A binder for this site on the putative pterin-4-alpha-carbinolamine dehydratase from a Chitinivibrionales bacterium faced a mixed chemical problem. Aromatic and aliphatic side chains lay among charged ones on a helical face, with a strand alongside, so nonpolar surface had to be covered without stranding polar groups.

Target sequence: MSLAEKKCKPCEAGTPPLDEQQENELIEQLKGWHLNRQGKHKISKTFEFPGFLDAVRFVVELGHVAEAEGHHPDIHVYYNKVVVDLWTHKIGGLSENDFVMAAKADQINLAAARP

Starting binder sequence: DDEELEALEAAMRRAGARFEEFSLERDGDDVVMRIVLRMPGGSLFPVTVRAPANAENVRAMLRLKRSLARLR

The two are predicted to dock like this:
């Protein structure tokens, strides 16, 4: 089962963040995501679109996925670019949910979603 | 732009999403538009759009704000 096919699971308070070996194994299943270990561990990717409205539509589609999964990214829009930051606020670091959400974000295809 | 607005509208309808709160303000040398996207479960996603504050970008931001307001 690929990361994109998994479901996010509730994260219990007190659950330790993933260790570095687990992070390395999961990040290798993604393309274009950067693992940042300066401070709180997070993964980030910049998505670029032809224009602003495409970028906003990506945010809407990602928000829809986040709502369905119960796990929400930090999203920053710079005109036609969207930076997606993923980390689990409850534990102050990375959980498998962050990598599941990253894989699902990669599968959003705006061209296929047009009428 | 009309095609892109229609696609955005369709995506919002599928997601049950609505735009809330529009503000356009100057922050130093930038113009900043803040939008809140509300999902049907009550989740809020702040969207911040930032550009250098020149006449072209301010005009583009105002045009964009009007276009997005039609989708509420």
């Amino acid at each position: 089962m690929s990361l994109a096919e998994k479901k996010c699971k509730p994260c219990e308070a007190g659950t330790p963040p993933l260790d570095e070996q687990q992070e390395n194994e999961l990040i290798e299943q993604l393309k274009g995501w950067h693992l940042n270990r300066q401070g709180k561990h997070k993964i980030s990717k910049t998505f670029e679109f032809p224009g602003f409205l495409d970028a906003v539509r990506f945010v809407v589609e990602l928000g829809h996925v986040a709502e369905a999964e119960g796990h929400h990214p930090d999203i920053h829009v710079y005109y036609n670019k969207v930076v997606v930051d993923l980390w689990t606020h409850k534990i102050g670091g990375l959980s498998e949910n962050d990598f599941v959400m990253a894989a699902k974000a990669d599968q959003i295809n705006l061209a296929a979603a047009r009428p | 732009d009309d095609e892109e607005l229609e696609a955005l509208e369709a995506a919002m309808r599928r997601a049950g999403a609505r735009f809330e709160e529009f503000s356009l303000e100057r922050d130093g040398d930038d113009v900043v538009m803040r939008i809140v996207l509300r999902m049907p479960g009550g989740s809020l996603f702040p969207v911040t759009v930032r550009a250098p504050a020149n006449a072209e970008n301010v005009r583009a931001m105002l045009r964009l704000k009007r276009s997005l307001a039609r989708l509420r």

All structures and outcomes here came from computer prediction, and none was measured in an experiment. Each step was compared with the baseline, the best design up to that point. Residues belong to the binder unless assigned to the target.

At the outset, the binder's first helix lay along target residues Leu53, Val56, Arg57, Val60 and His64, with Arg14 forming a salt bridge to target Glu61. The binder's sheet reached target Glu67 and Val77, and its second helix touched target Phe52.

The first step changed Ser43 to Lys and Phe45 to Ala in the third strand, and predicted affinity decreased sharply. Ser43 had hydrogen-bonded to target Glu67 and His72, while Phe45 had covered target Gly63, His72 and Ile75. The variant could not be placed reliably. Glycine leaves room for a neighbouring ring, which alanine probably could not fill, although the lost serine may also have mattered.

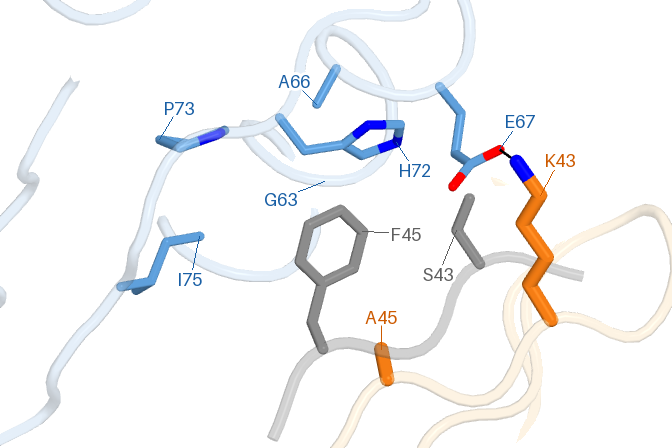
Ser43 to Lys and Phe45 to Ala near target Gly63, Glu67, His72 and Ile75, with old side chains gray, new ones orange and target residues blue. Here and below, any dashes link polar atoms that lie close in one sampled model; some don't hold up in repeat predictions, and the text doesn't count them.

Mutating Glu4 to Tyr and Leu8 to Ile in the first helix also decreased predicted affinity greatly, leaving the binding mode uncertain. Glu4 had rested on target Leu53, close to the like charge of target Asp54, and Leu8 on target Val56 and Arg57. Any relief of repulsion was apparently outweighed, perhaps because isoleucine branches nearer the backbone and fits differently.

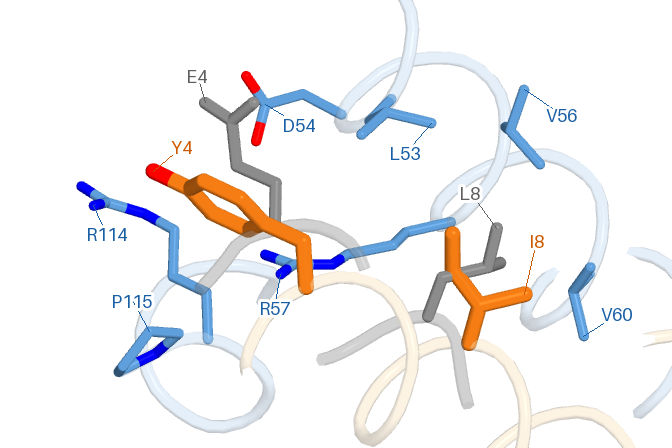
Glu4 to Tyr and Leu8 to Ile beside target Leu53, Asp54, Val56 and Arg57.

With Leu8 to Gln and Leu68 to Ile, predicted affinity again fell steeply, and no dependable complex emerged. Leu68, in the second helix, had only grazed target Phe52 and Leu53. The likelier cause was thus the polar amide introduced where Leu8 had met target Val56.

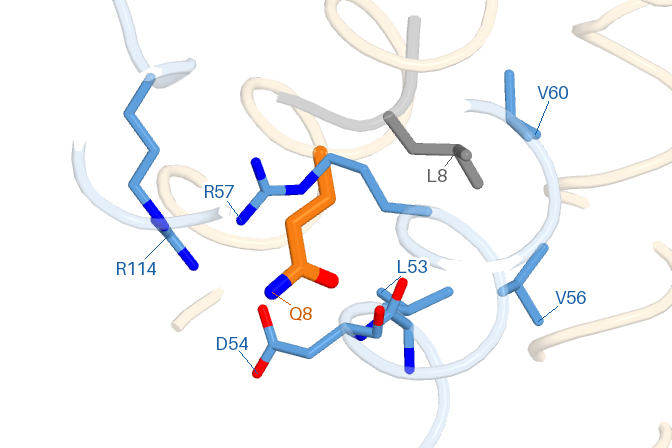
Leu8 to Gln, laid onto the earlier design's pose, near target Val56, Arg57 and Val60.

Pairing Leu8 to Ile with Phe45 to Leu produced another large decrease in predicted affinity, with no trustworthy structure. Both mutations preserved nonpolar character, which suggested that shape mattered too, either against target Val56 or over target Gly63.

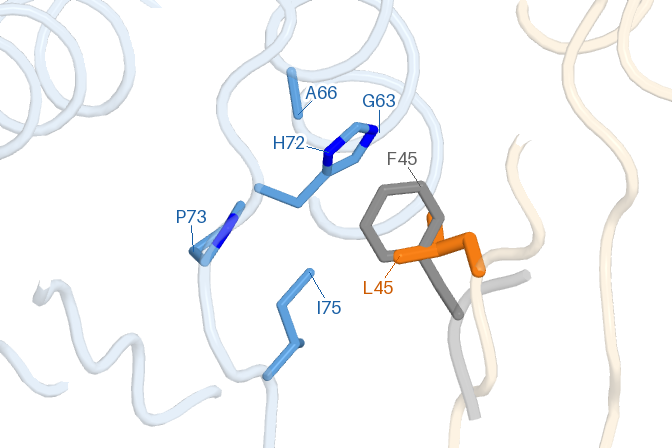
Phe45 to Leu near target Gly63, His72 and Ile75.

The next step changed Thr48 to Val in the third strand and Asn57 to Arg in the second helix. Predicted affinity increased greatly, and this became the baseline. Position 48 only brushed target Val77 before and after, but the new arginine lay against target Tyr79, whereas the asparagine had made no lasting contact. Arg50 also gained a backbone hydrogen bond to that tyrosine. Arginine can lie flat on an aromatic ring and valine favors strands, so either mutation might have helped secure this edge.

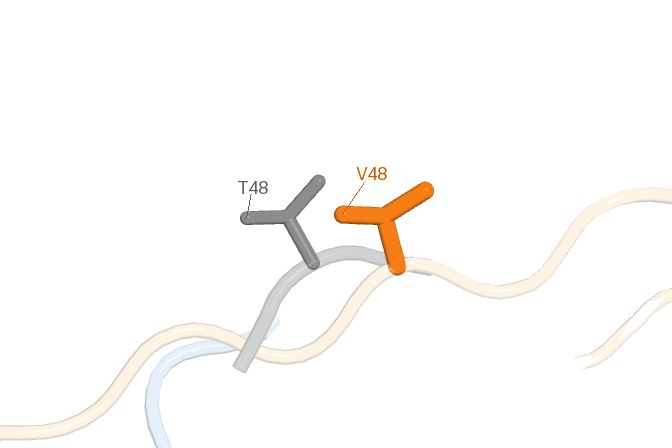
Thr48 to Val, with no target residue near enough to be drawn.

When Ala11 to Arg was combined with Met61 to Ile, predicted affinity decreased markedly and the binder had no credible placement. In the first helix, Ala11 had sat against target Arg57 and Glu61; in the second, Met61 had touched target Phe52 and Tyr79. Arginine may have crowded the first site, and isoleucine may have been too short for the second.

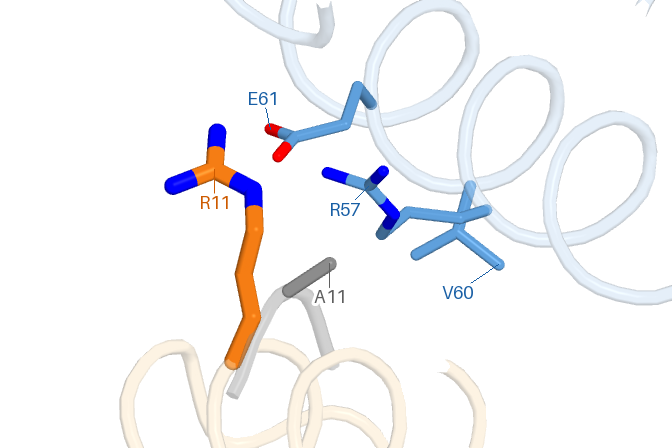
Ala11 to Arg, laid onto the earlier design's pose, beside target Arg57, Val60 and Glu61.

Changing Arg50 to Tyr and Arg57 to Asp brought a steep decrease in predicted affinity. Tyr50 kept the third strand's backbone hydrogen bonds to target Val77 and Tyr79 and added packing on target Tyr78. Asp57, however, touched target Phe52 instead of target Tyr79. A short carboxylate was plausibly a poor substitute for arginine among these rings.

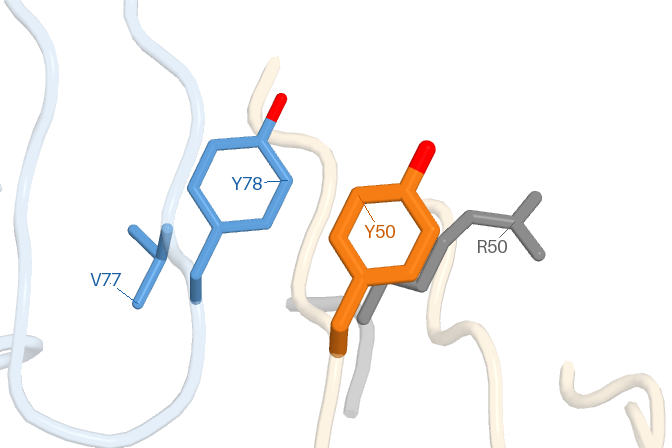
Arg50 to Tyr beside target Val77 and Tyr78.

Asp1 to Ser together with Ala11 to Arg decreased predicted affinity substantially. The terminal residue hardly met target Leu53 in either form. Arg11 made a salt bridge to target Glu61 but approached the positive charge of target Arg57, and Glu4, Ala7 and Leu8 each lost a packing contact. The long side chain seemed to pry the helix away.

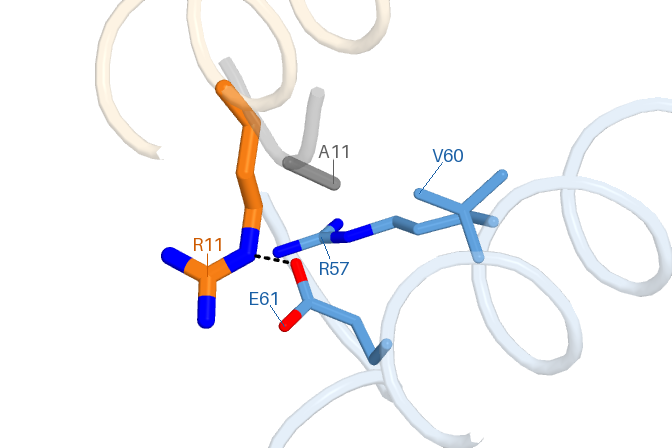
Ala11 to Arg near target Arg57, Val60 and Glu61.

Ala11 to Arg was then paired with Pro40 to Ala, and the decrease in predicted affinity was again large. Loop position 40 made no persistent contact either way. The salt bridge to target Glu61 reappeared, as did the same packing losses, this time without a close approach of like charges. Bulk at position 11 was therefore the more consistent explanation.

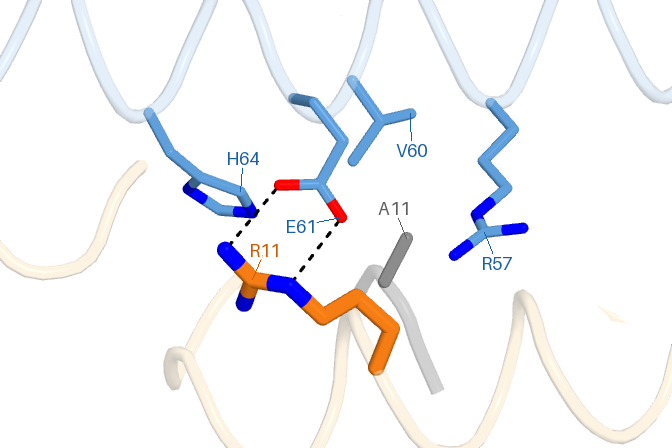
Ala11 to Arg with target Arg57, Val60, Glu61 and His64.

Mutating Ala15 to Leu in the first helix and Ala17 to Met in the following loop increased predicted affinity, and both were carried into a new baseline. Ala15 had reached only target His64, whereas leucine also covered target Val60 and Glu61. Ala17 had lacked a regular partner, but methionine settled on target Val60 and His64. Together, the larger side chains probably buried surface that the alanines had left open.

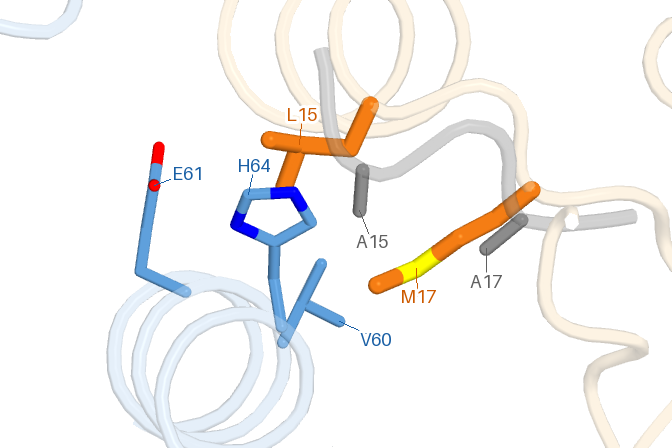
Ala15 to Leu and Ala17 to Met beside target Val60, Glu61 and His64.

Predicted affinity decreased sharply with Arg14 to Glu and Met17 to Gln. Charge reversal removed the salt bridge to target Glu61, and glutamine did not retain methionine's contacts with target Val60 and His64. The binder shifted, losing packing on target Leu53 and Val56, so the disturbance apparently spread along the helix.

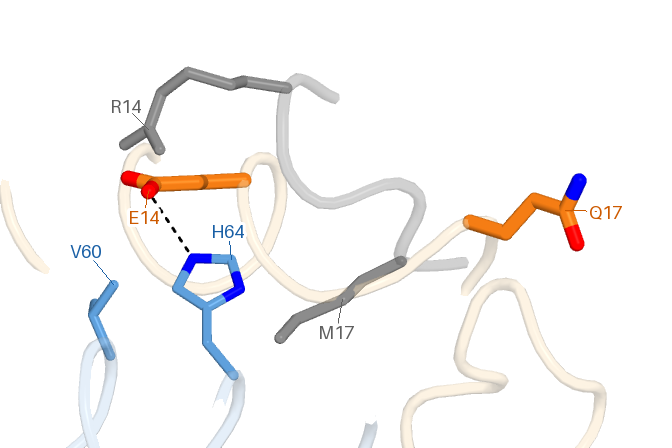
Arg14 to Glu and Met17 to Gln near target Val60 and His64, with the old binder laid onto the new pose.

The combination of Pro40 to Ala and Met61 to Ile likewise gave a large decrease in predicted affinity. Ala40 scarcely reached target Glu67. Ile61 held target Phe52 but lost target Tyr79, and the Arg14 salt bridge disappeared. Methionine's length may have been needed to span both rings, although an effect on the loop could not be excluded.

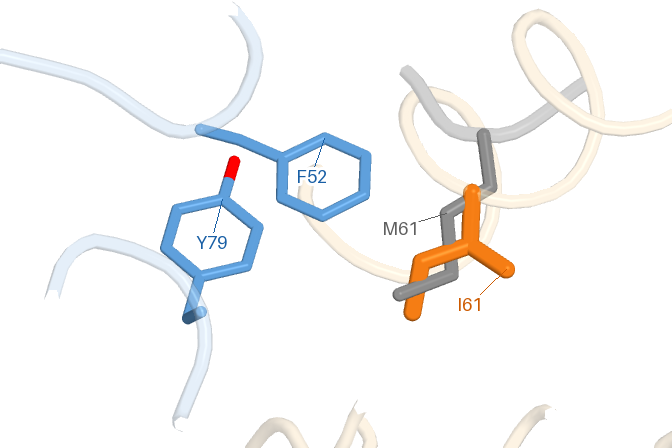
Met61 to Ile beside target Phe52 and Tyr79.

Met39 to Leu and Pro52 to Ala, in the second and third strands, left predicted affinity essentially unchanged, and the baseline was retained. Leucine rested on target Glu67 as methionine had, and position 52 stayed out of steady contact, consistent with some tolerance at both positions.

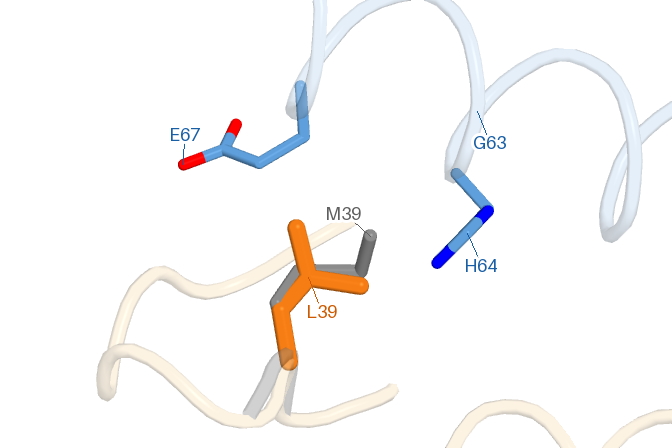
Met39 to Leu near target Gly63, His64 and Glu67.

Changing Leu15 to Ser and Ala60 to Phe decreased predicted affinity greatly. Serine gave up target Val60 and Glu61 and only skimmed target His64, and the Arg14 salt bridge was lost. In the second helix, Phe60 touched target Phe52 as alanine had, but Met33 lost that contact. The variant may have been underfilled at one site and crowded at the other.

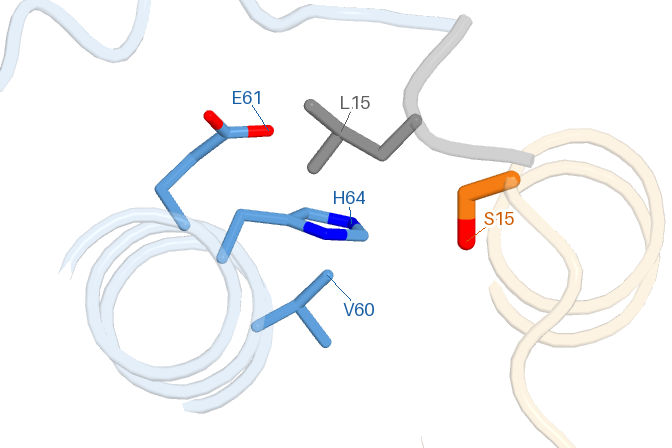
Leu15 to Ser beside target Val60, Glu61 and His64.

A large decrease in predicted affinity also followed Arg14 to Tyr and Met61 to Leu. Tyrosine found no stable partner to replace the salt bridge with target Glu61. Leucine, like isoleucine, reached target Phe52 but not target Tyr79. Either loss could have been responsible.

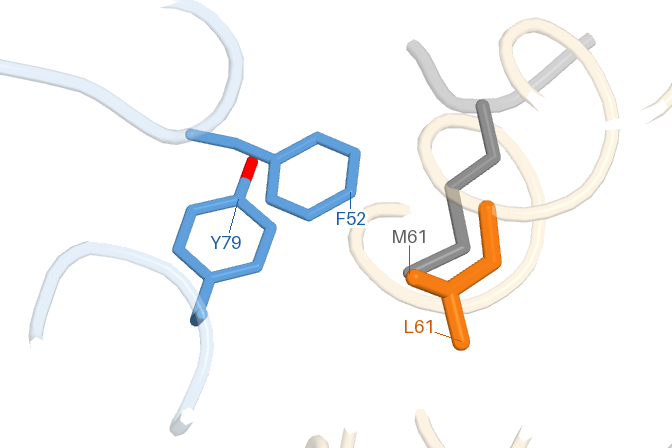
Met61 to Leu near target Phe52 and Tyr79.

With Leu8 to Met and Phe45 to Ile, predicted affinity decreased steeply. Met8 kept target Val56 but lost target Arg57, while Ile45 stayed over target Gly63 and exchanged target Val59 for target His72. The Arg14 salt bridge broke as well. Once more, nonpolar character alone seemed insufficient.

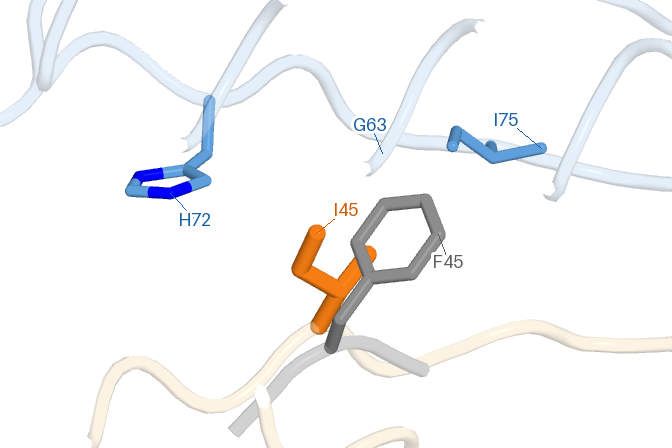
Phe45 to Ile near target Gly63, His72 and Ile75, with the old binder laid onto the new pose.

Glu4 to Asn with Leu15 to Glu decreased predicted affinity, though less severely. Asn4 kept its contact with target Leu53, shed the repulsion from target Asp54 and hydrogen-bonded to target Arg114. Glu15 hydrogen-bonded to target His64 but no longer covered target Val60 and Glu61. The new polar bonds presumably did not repay the lost packing.

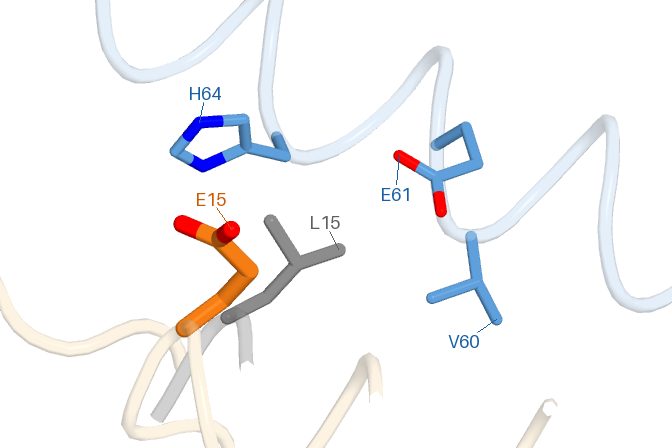
Leu15 to Glu beside target Val60, Glu61 and His64.

Mutating Arg57 to Leu and Ala60 to Ile also decreased predicted affinity. Leu57 still touched target Tyr79, and Ile60 added target Leu53 to its contact with target Phe52. However, Met61 lost target Tyr79, and Leu64 lost target Phe52 and Leu53. Extra bulk at position 60 may have displaced these neighbours.

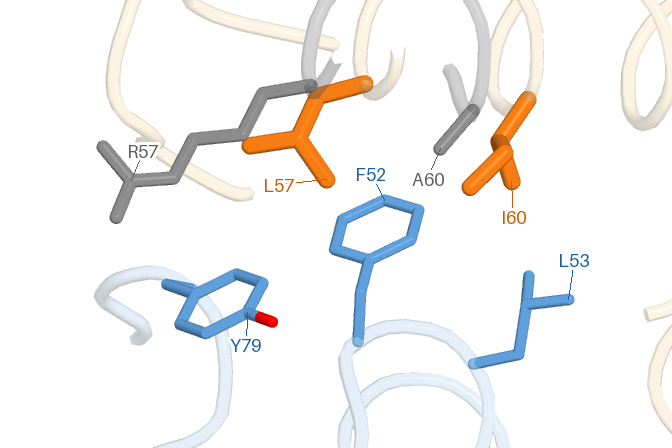
Arg57 to Leu and Ala60 to Ile near target Phe52, Leu53 and Tyr79.

The best design overall carried Ala15 to Leu, Ala17 to Met, Thr48 to Val and Asn57 to Arg. Its interface was modelled with confidence, and its predicted affinity was far above that of the starting binder.

Final binder sequence: DDEELEALEAAMRRLGMRFEEFSLERDGDDVVMRIVLRMPGGSLFPVVVRAPANAERVRAMLRLKRSLARLR

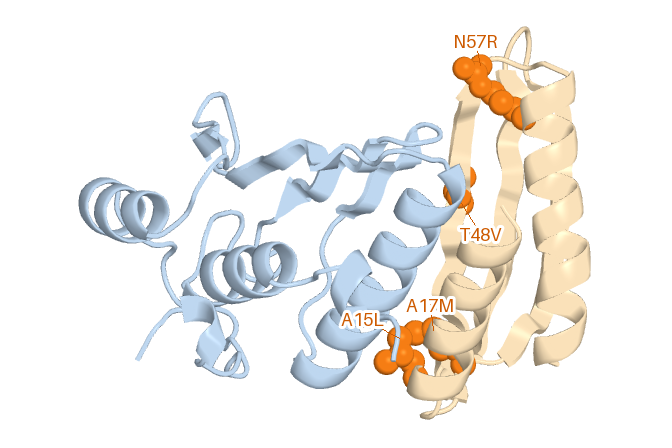
The whole final complex, with the target pale blue, the binder pale orange and side chains that differ from the start as orange spheres.

Because mutations came in pairs, individual contributions remained inferences. Along the target's helix, the predictions favored leucine at binder position 8 against target Val56 and Arg57, a small residue at 11, and arginine at 14 opposite target Glu61. They favored sizeable nonpolar side chains at 15 and 17 over target Val60 and His64, and phenylalanine at 45 over target Val59 and Gly63. Around target Phe52 and Tyr79, they favored arginine at 57, alanine at 60 and methionine at 61, alongside a third strand bearing Val48 and paired with the target's backbone through position 50. They argued against bulk at 11 or 60, polar replacements at 8, 15 or 17, loss of the positive charge at 14, and swapping one nonpolar shape for another at 8, 45 or 61.